# Nanobody mutations against a Kazal-like domain from Bacteroidota

The target was a Kazal-like domain-containing protein from Bacteroidota, and the sequence used may represent just one domain of it.

Target: MKKFLSLLALPLLLAACQRETAPTSDCIDTSKIRKDAMCTMEYAPVCGCDGKTYGNACQATNAGVTKFTQGACAGQ

The binder was a nanobody (VHH) of 113 residues.

Starting design: QVQLQESGGGLVQPGGSLRLSCAASGTPFGLYYAGWYRQAPGKERELVASITYGGNALYAESVEGRFTISRDNVKNTLYLQMNSLKPEDTAMYYCRDLMTGSWGQGTQVTVSS

Predicted starting complex, target first:
């Protein structure tokens, strides 16, 4: 009768997927995000470089958007 | 009531540079959100660049990398540095207080050989 000692040391992965937060993209600068900043209620839409329509430039800026095209995004 | 006065427009050759200024008065706390708009002949007025009180800038893709918006909070003045100017940049340029919606009178920029 053979005794099998089944000790699986759980591989504690120190796979620190130490993904440092990726640098900001060319479009979104996360250091510029302001969730609580006030914007005017003017509707003057811009299409952010992220492909989202923002109601005005203030809203795009507070979402961290760095560049835009005029008007709502196509199909919006 | 805020009053806005633009200056620095003119005629330049393609590839040239201009610096626009917008002096603001009639506001005890200065500009919070401000921007530059332009209107080319036969087109609607469009936002070129804006800047928050904290200095966060947003640019139209058509001018990104060529234009720089800035502000001097001591002088209560908004600037637009325009480099590598192209004929399609020809327009009347307007300063705007984005919090109140007030407009300046405009300054003409003409880029032509």
């Amino acid at each position: 009768m053979k005794k099998f000692l089944s000790l699986l040391a759980l591989p504690l992965l120190l796979a620190a997927c130490q993904r440092e937060t990726a640098p900001t993209s060319d479009c979104i600068d996360t250091s510029k995000i302001r969730k609580d900043a006030m914007c005017t209620m003017e509707y003057a839409p811009v299409c952010g470089c992220d492909g989202k329509t923002y109601g005005n430039a203030c809203q795009a800026t507070n979402a961290g958007v760095t560049k835009f095209t005029q008007g709502a995004c196509a199909g919006q | 009531q805020v009053q806005l006065q633009e200056s620095g427009g003119g005629l330049v050759q393609p590839g040239g540079s201009l610096r626009l200024s917008c002096a603001a008065s009639g506001t005890p706390f200065g500009l919070y959100y401000a921007g530059w708009y332009r209107q080319a002949p036969g087109k609607e007025r469009e936002l070129v660049a804006s800047i928050t009180y904290g200095g966060n800038a947003l640019y139209a893709e058509s001018v990104e990398g060529r234009f720089t918006i800035s502000r001097d909070n001591v002088k209560n003045t908004l600037y637009l540095q325009m480099n590598s100017l192209k004929p399609e940049d020809t327009a009347m340029y307007y300063c705007r207080d984005l919090m109140t919606g007030s407009w300046g009178q405009g300054t003409q920029v003409t880029v032509s050989s």

Numbering runs sequentially along each chain, not by an antibody scheme. On the target, the site included helical residues (Lys32, Ala57, Cys58, Ala60 to Asn62), a strand (Phe68 to Gln70), and loop residues such as Arg34, Met38, Thr40, Glu42 and Val65 to Lys67.

Every structure and effect on binding described here came from computation, not from experiment. Each mutant was made from the best design so far, called the baseline, and compared with it.

## The CDR1 and CDR2 contacts

The first mutation was Tyr33 to Phe in CDR1, where the tyrosine rested against the target's Cys58 and hydrogen-bonded to its Asn62. The mutant ranked about level with the baseline and was not kept. Phenylalanine preserved the Cys58 contact while giving up the hydrogen bond, which suggested that the ring mattered more than the hydroxyl.

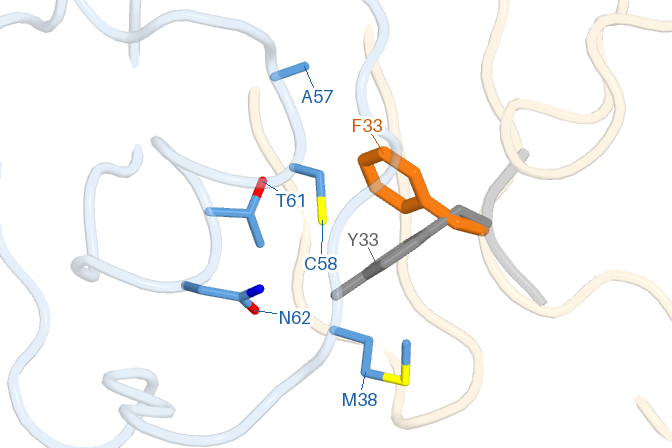
Tyr33 to Phe near the target's Cys58 and Asn62, with the old side chain in gray, the new one in orange and target residues in blue. These views use one predicted model apiece and draw its polar contacts as dashes; a bond that most other predictions lack is treated as absent in the text.

Next came Tyr59 to Gln in CDR2. The backbone of Tyr59 hydrogen-bonded to the backbone of the target's Thr66 and Phe68. This change was expected to hurt binding, and the mutant could not be placed reliably on the target. Glutamine has the same backbone groups, so the tyrosine side chain may have helped hold that segment in position.

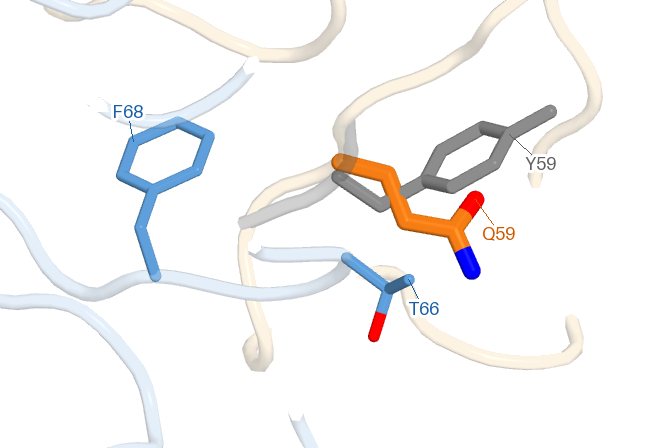
Tyr59 to Gln beside the target's Thr66 and Phe68.

Phe29 to Ser altered a CDR1 residue with no consistent target contact. It ranked lower, and its binding geometry was uncertain. Interface contacts did not explain this, although a phenylalanine here often supports the fold of the loop.

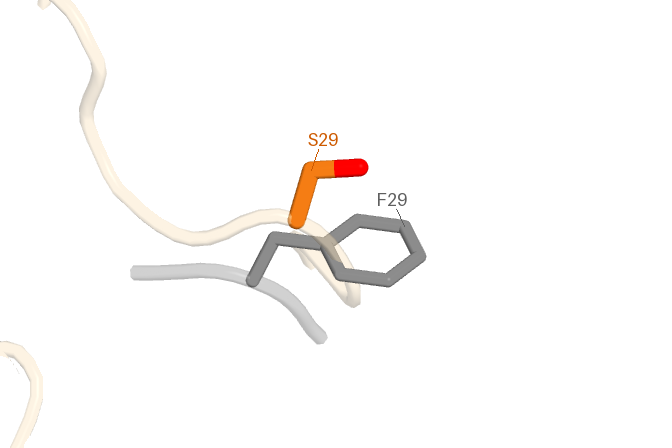
Phe29 to Ser, with no target residue close enough to be drawn.

Leu58 to Gln changed a CDR2 side chain nestled among the target's Ala57, Val65, Thr66, Lys67 and Phe68. The mutant ranked far lower, with no dependable model of the complex. A polar amide was probably a poor substitute on this largely nonpolar patch, where it would have to shed water without good hydrogen-bond partners.

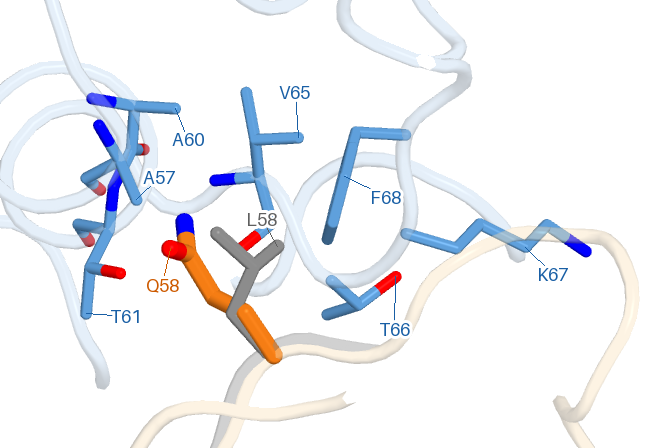
Leu58 to Gln, laid onto the baseline's pose, near the target's Ala57 and Val65 to Phe68.

## CDR3 and the CDR2 strand

In CDR3, Leu98 to Met replaced a residue that only grazed the target's Thr40. This was expected to help, and the mutant became the baseline. Methionine still brushed Thr40 and also just reached the target's Ala57. Its longer, flexible chain may have fitted the edge of the interface better, though such light contacts were thin evidence for a cause.

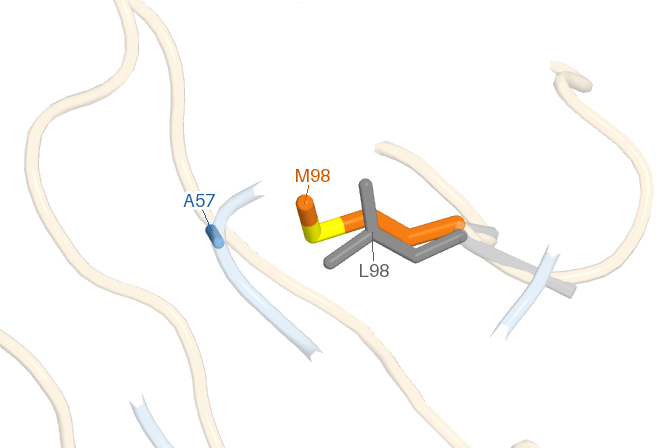
Leu98 to Met near the target's Ala57.

The binder's own Ala57 made glancing contact with the target's Lys32, Val65 and Thr66. With Ala57 to Glu, the design ranked lower. The same faint contacts remained and no salt bridge to Lys32 appeared, so the added charge seemed to earn nothing. The contacts gave no clear reason for the drop.

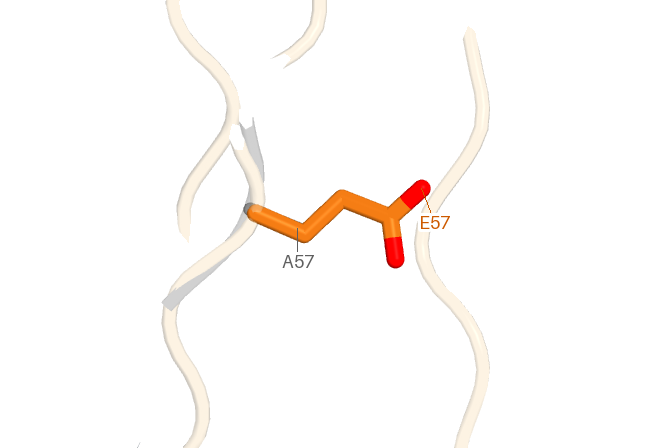
The binder's Ala57 to Glu, with no target residue within drawing range.

Arg96 to His tested the CDR3 residue that formed a salt bridge with the target's Glu42. The mutation was expected to hurt badly, and the modelling settled on no trustworthy arrangement. Histidine is shorter than arginine and mostly uncharged at neutral pH, so it probably could not maintain the ion pair.

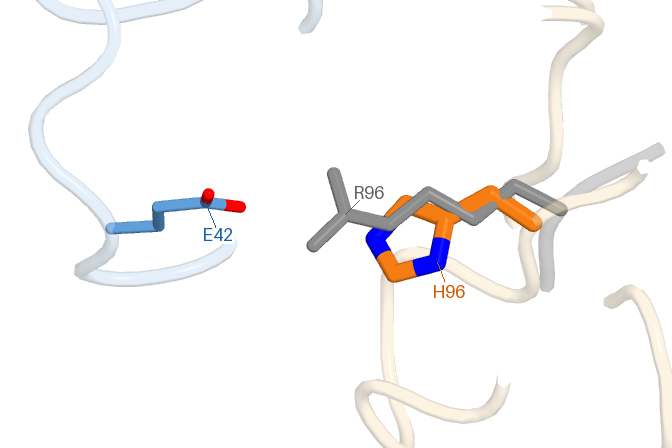
Arg96 to His opposite the target's Glu42.

Leu58 to Tyr returned to the leucine lying against the target's Ala57 and Val65 to Phe68. This mutant fell far below the baseline in rank and lacked a convincing docked position. A large, rigid ring with a polar tip may not have fitted the space. Together with the glutamine result, this hinted that the patch preferred a compact aliphatic group.

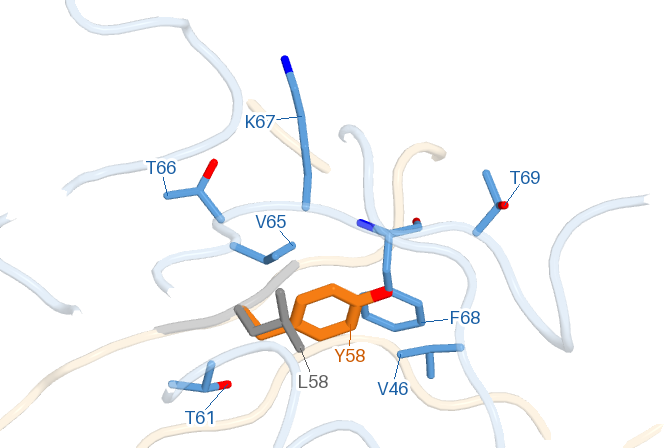
Leu58 to Tyr, laid onto the baseline's pose, near the target's Val46, Thr61 and Val65 to Thr69.

## The CDR2 loop and the target's helices

Ser50 to Leu enlarged a CDR2 residue that lightly touched the target's Ala57 and Thr61. It ranked much lower. The leucine pressed against that alanine and the binder's Tyr33 gained contact with the target's Thr40, but the binder's Tyr59 lost its backbone hydrogen bond to Thr66. The extra bulk likely shifted the nanobody enough to loosen the backbone pairing.

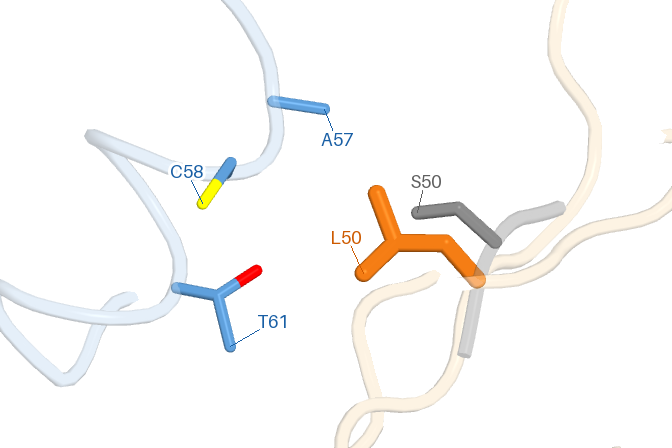
Ser50 to Leu facing the target's Ala57, Cys58 and Thr61.

Asn56 to Gln added a methylene to a CDR2 side chain that lay against the target's Lys32. The change was expected to hurt. Glutamine kept that contact, hydrogen-bonded to the Lys32 backbone and reached the target's Thr61, so the contacts alone did not account for the outcome. The longer chain may have cost more to hold in place than it returned.

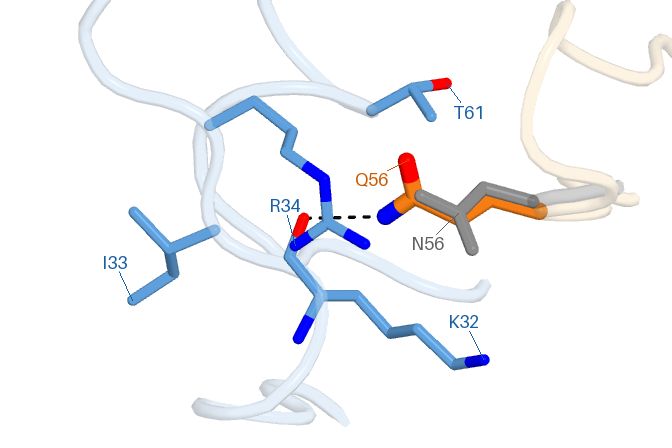
Asn56 to Gln near the target's Lys32, Ile33, Arg34 and Thr61.

Asn56 to Met put a nonpolar side chain at the same spot beside the target's Lys32. It too ranked below the baseline. Methionine touched both Lys32 and the target's Arg34, but a greasy chain between charged residues was perhaps a poor match. With glutamine also disfavored, length was a plausible common factor.

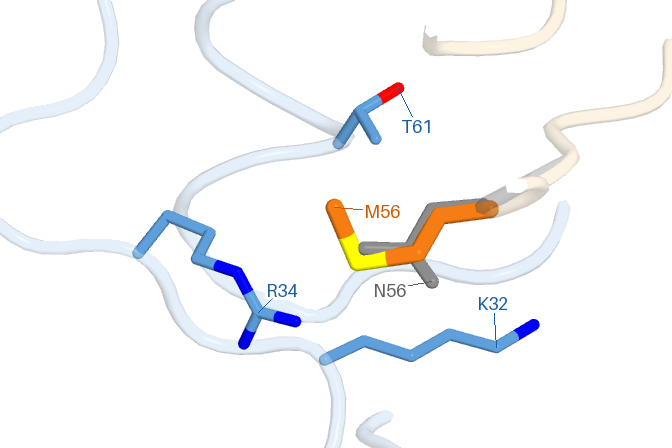
Asn56 to Met alongside the target's Lys32, Arg34 and Thr61.

Thr52 to Phe changed a CDR2 residue that only skimmed the target's Thr61. The mutant ranked higher and, carrying both Met98 and Phe52, took over as the baseline. The ring lay across the target's Cys58, Thr61 and Asn62. It apparently covered a stretch of helix that threonine was too small to reach.

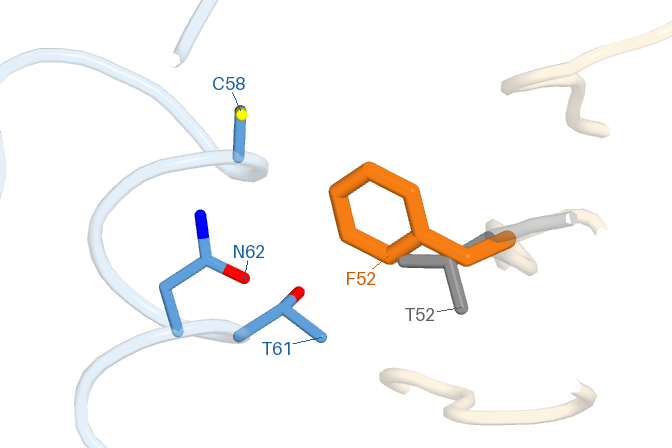
Thr52 to Phe by the target's Cys58, Thr61 and Asn62.

Phe52 to Arg then exchanged that ring, with its contacts to Cys58, Thr61 and Asn62, for a long, charged chain. This was expected to hurt. Arginine hydrogen-bonded to the target's Asn62, and the binder's Asn56 picked up contact with Thr61, but the ring's packing was gone. A polar bond seemed not to make up for broad coverage of the helix.

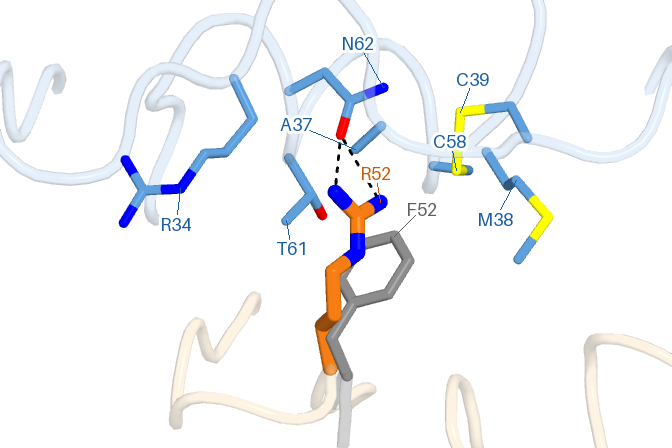
Phe52 to Arg near the target's Arg34, Met38, Cys58, Thr61 and Asn62.

Ala57 to Ile revisited the binder alanine at the fringe of the target's Lys32, Val65 and Thr66. The baseline again ranked higher than the mutant. Isoleucine only grazed Val65 and Thr66 and no longer touched Lys32, while the neighboring Asn56 gained contact with the target's Thr61. Since glutamate had also ranked lower, the position may simply have suited a small residue.

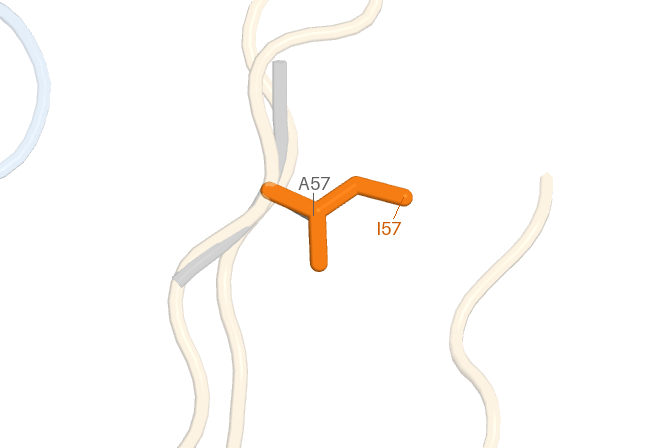
The binder's Ala57 to Ile, with no target residue near enough to appear.

## Around Glu42, the helices and the Phe68 patch

Arg96 to Asn placed a short, neutral amide where the arginine paired with the target's Glu42. A large loss of binding was predicted. Asparagine made no lasting contact with the target. As with histidine, the likely problem was that it had neither the reach nor the positive charge for the salt bridge.

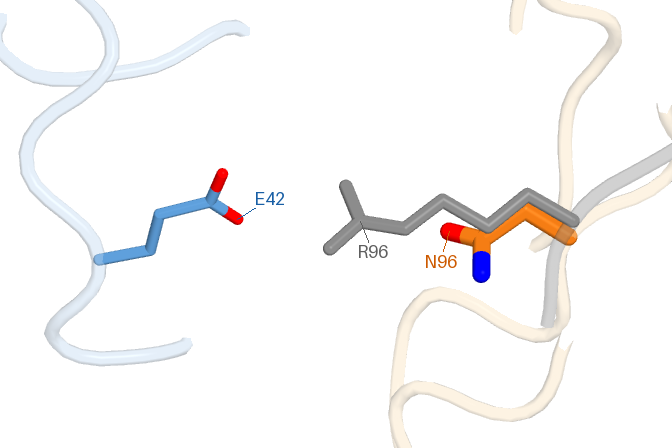
Arg96 to Asn across from the target's Glu42.

Tyr33 to Leu came next. In this baseline, the tyrosine leaned on the target's Cys58 and hydrogen-bonded to that residue's backbone. The mutant ranked far lower. Leucine still touched Cys58 but had neither the hydrogen bond nor a flat ring. Phenylalanine had been tolerated, which pointed to the ring, although that comparison came from an earlier baseline with a different hydrogen-bond partner.

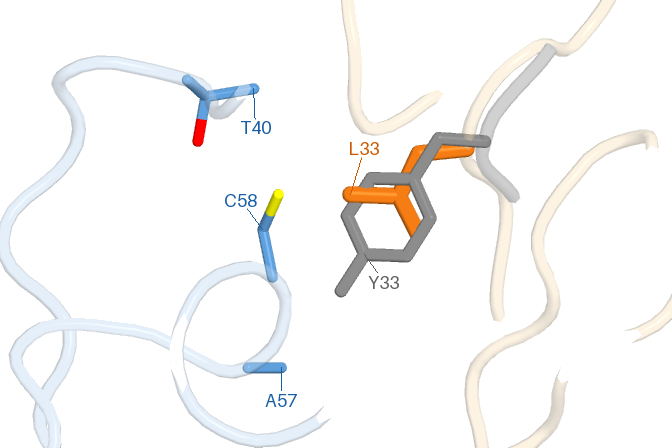
Tyr33 to Leu near the target's Thr40, Ala57 and Cys58.

Leu58 to Ile moved the branch point of the side chain that sat against the target's Ala57 and Val65 to Phe68. This was expected to help, and Ile58 joined Met98 and Phe52 in the baseline. Isoleucine retained the contacts from Val65 to Phe68 and traded the target's Ala57 for Ala60. Unlike glutamine and tyrosine, it preserved leucine's size and nonpolar character, so the gain probably came from a better shape. Beta-branched residues also favor extended backbones, which may have supported the pairing at Tyr59 next door.

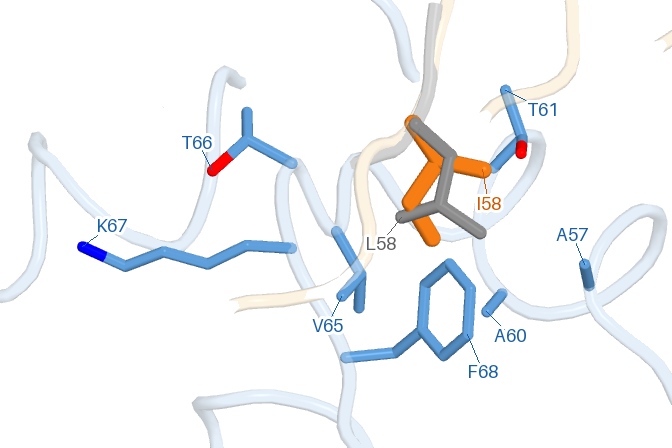
Leu58 to Ile among the target's Ala57, Ala60, Thr61 and Val65 to Phe68.

Asn56 to Trp replaced an asparagine that, in this baseline, both contacted the target's Lys32 and hydrogen-bonded to its backbone. The mutation was expected to hurt severely, and no reliable complex emerged. The indole was probably too bulky, in line with the lower ranks of glutamine and methionine here.

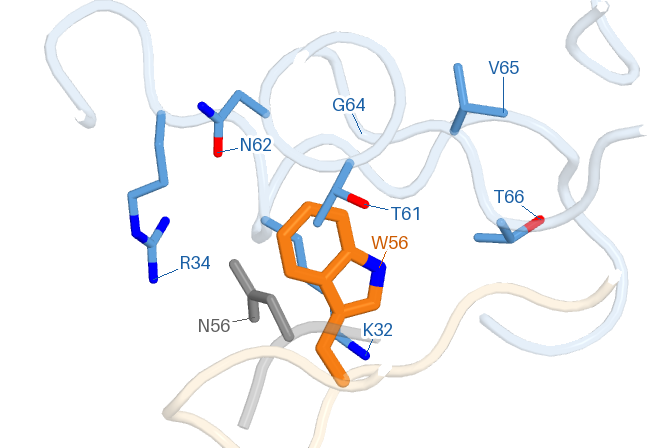
Asn56 to Trp near the target's Lys32, Arg34, Thr61, Asn62 and Val65.

Phe52 to Ser shrank the side chain covering the target's Cys58, Thr61 and Asn62. The mutant ranked lower. Serine had no stable target contact, and the binder's Asn56 lost its hydrogen bond to the Lys32 backbone, although the binder's Met99 gained contact with the target's Thr40. Like the threonine and arginine comparisons, this suggested that the helix was best served by the ring.

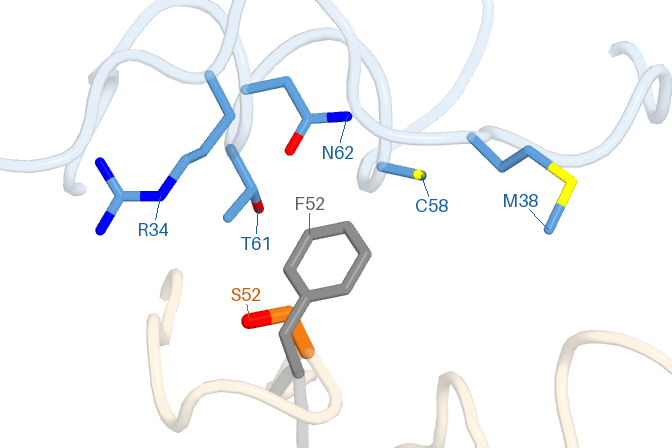
Phe52 to Ser near the target's Arg34, Met38, Cys58, Thr61 and Asn62.

## What this target wants from a binder

The best design overall carried Thr52 to Phe, Leu58 to Ile and Leu98 to Met. It ranked far higher than the starting design, and its interface was predicted with confidence.

Final design: QVQLQESGGGLVQPGGSLRLSCAASGTPFGLYYAGWYRQAPGKERELVASIFYGGNAIYAESVEGRFTISRDNVKNTLYLQMNSLKPEDTAMYYCRDMMTGSWGQGTQVTVSS

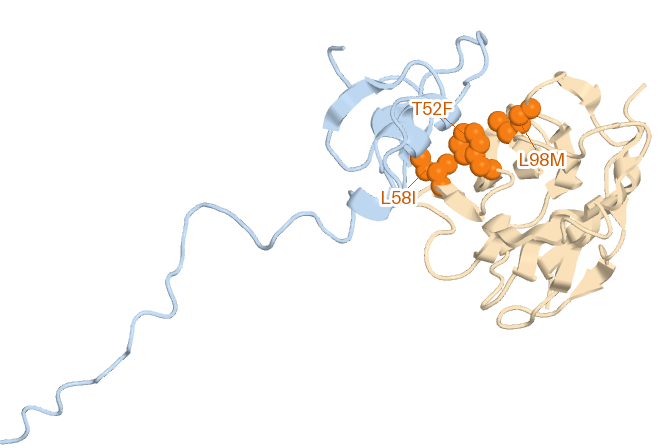
The whole final complex, with the target in pale blue, the binder in pale orange and the side chains that differ from the start as orange spheres.

In that model, the binder's Tyr59 and Glu61 paired through their backbones with the target's Thr66 to Phe68 segment. Framework residues Glu46, Leu47, Ala60 and Glu64 added contacts along the target's Lys67 to Gln70. Elsewhere, the binder's Tyr32 hydrogen-bonded to the target's Arg34 and, with Met99, touched its Met38. Of these binder positions, only 59 was mutated, and tyrosine was preferred to glutamine.

The predictions favored a compact aliphatic side chain at binder position 58, ideally isoleucine, against the target's Val65 to Phe68. They favored aromatic rings at 33 and 52 over the helix around the target's Cys58, and arginine at 96 to pair with its Glu42. At the edges, they preferred asparagine at 56 and methionine at 98.

They disfavored larger residues at binder positions 50, 56 and 57, a polar or bulky one at 58, and removal of Phe29 despite its lack of steady target contact. The largest predicted losses came from giving up the Arg96 salt bridge or the ring at 33, from mismatching position 58, and from adding too much bulk at 50 or 56.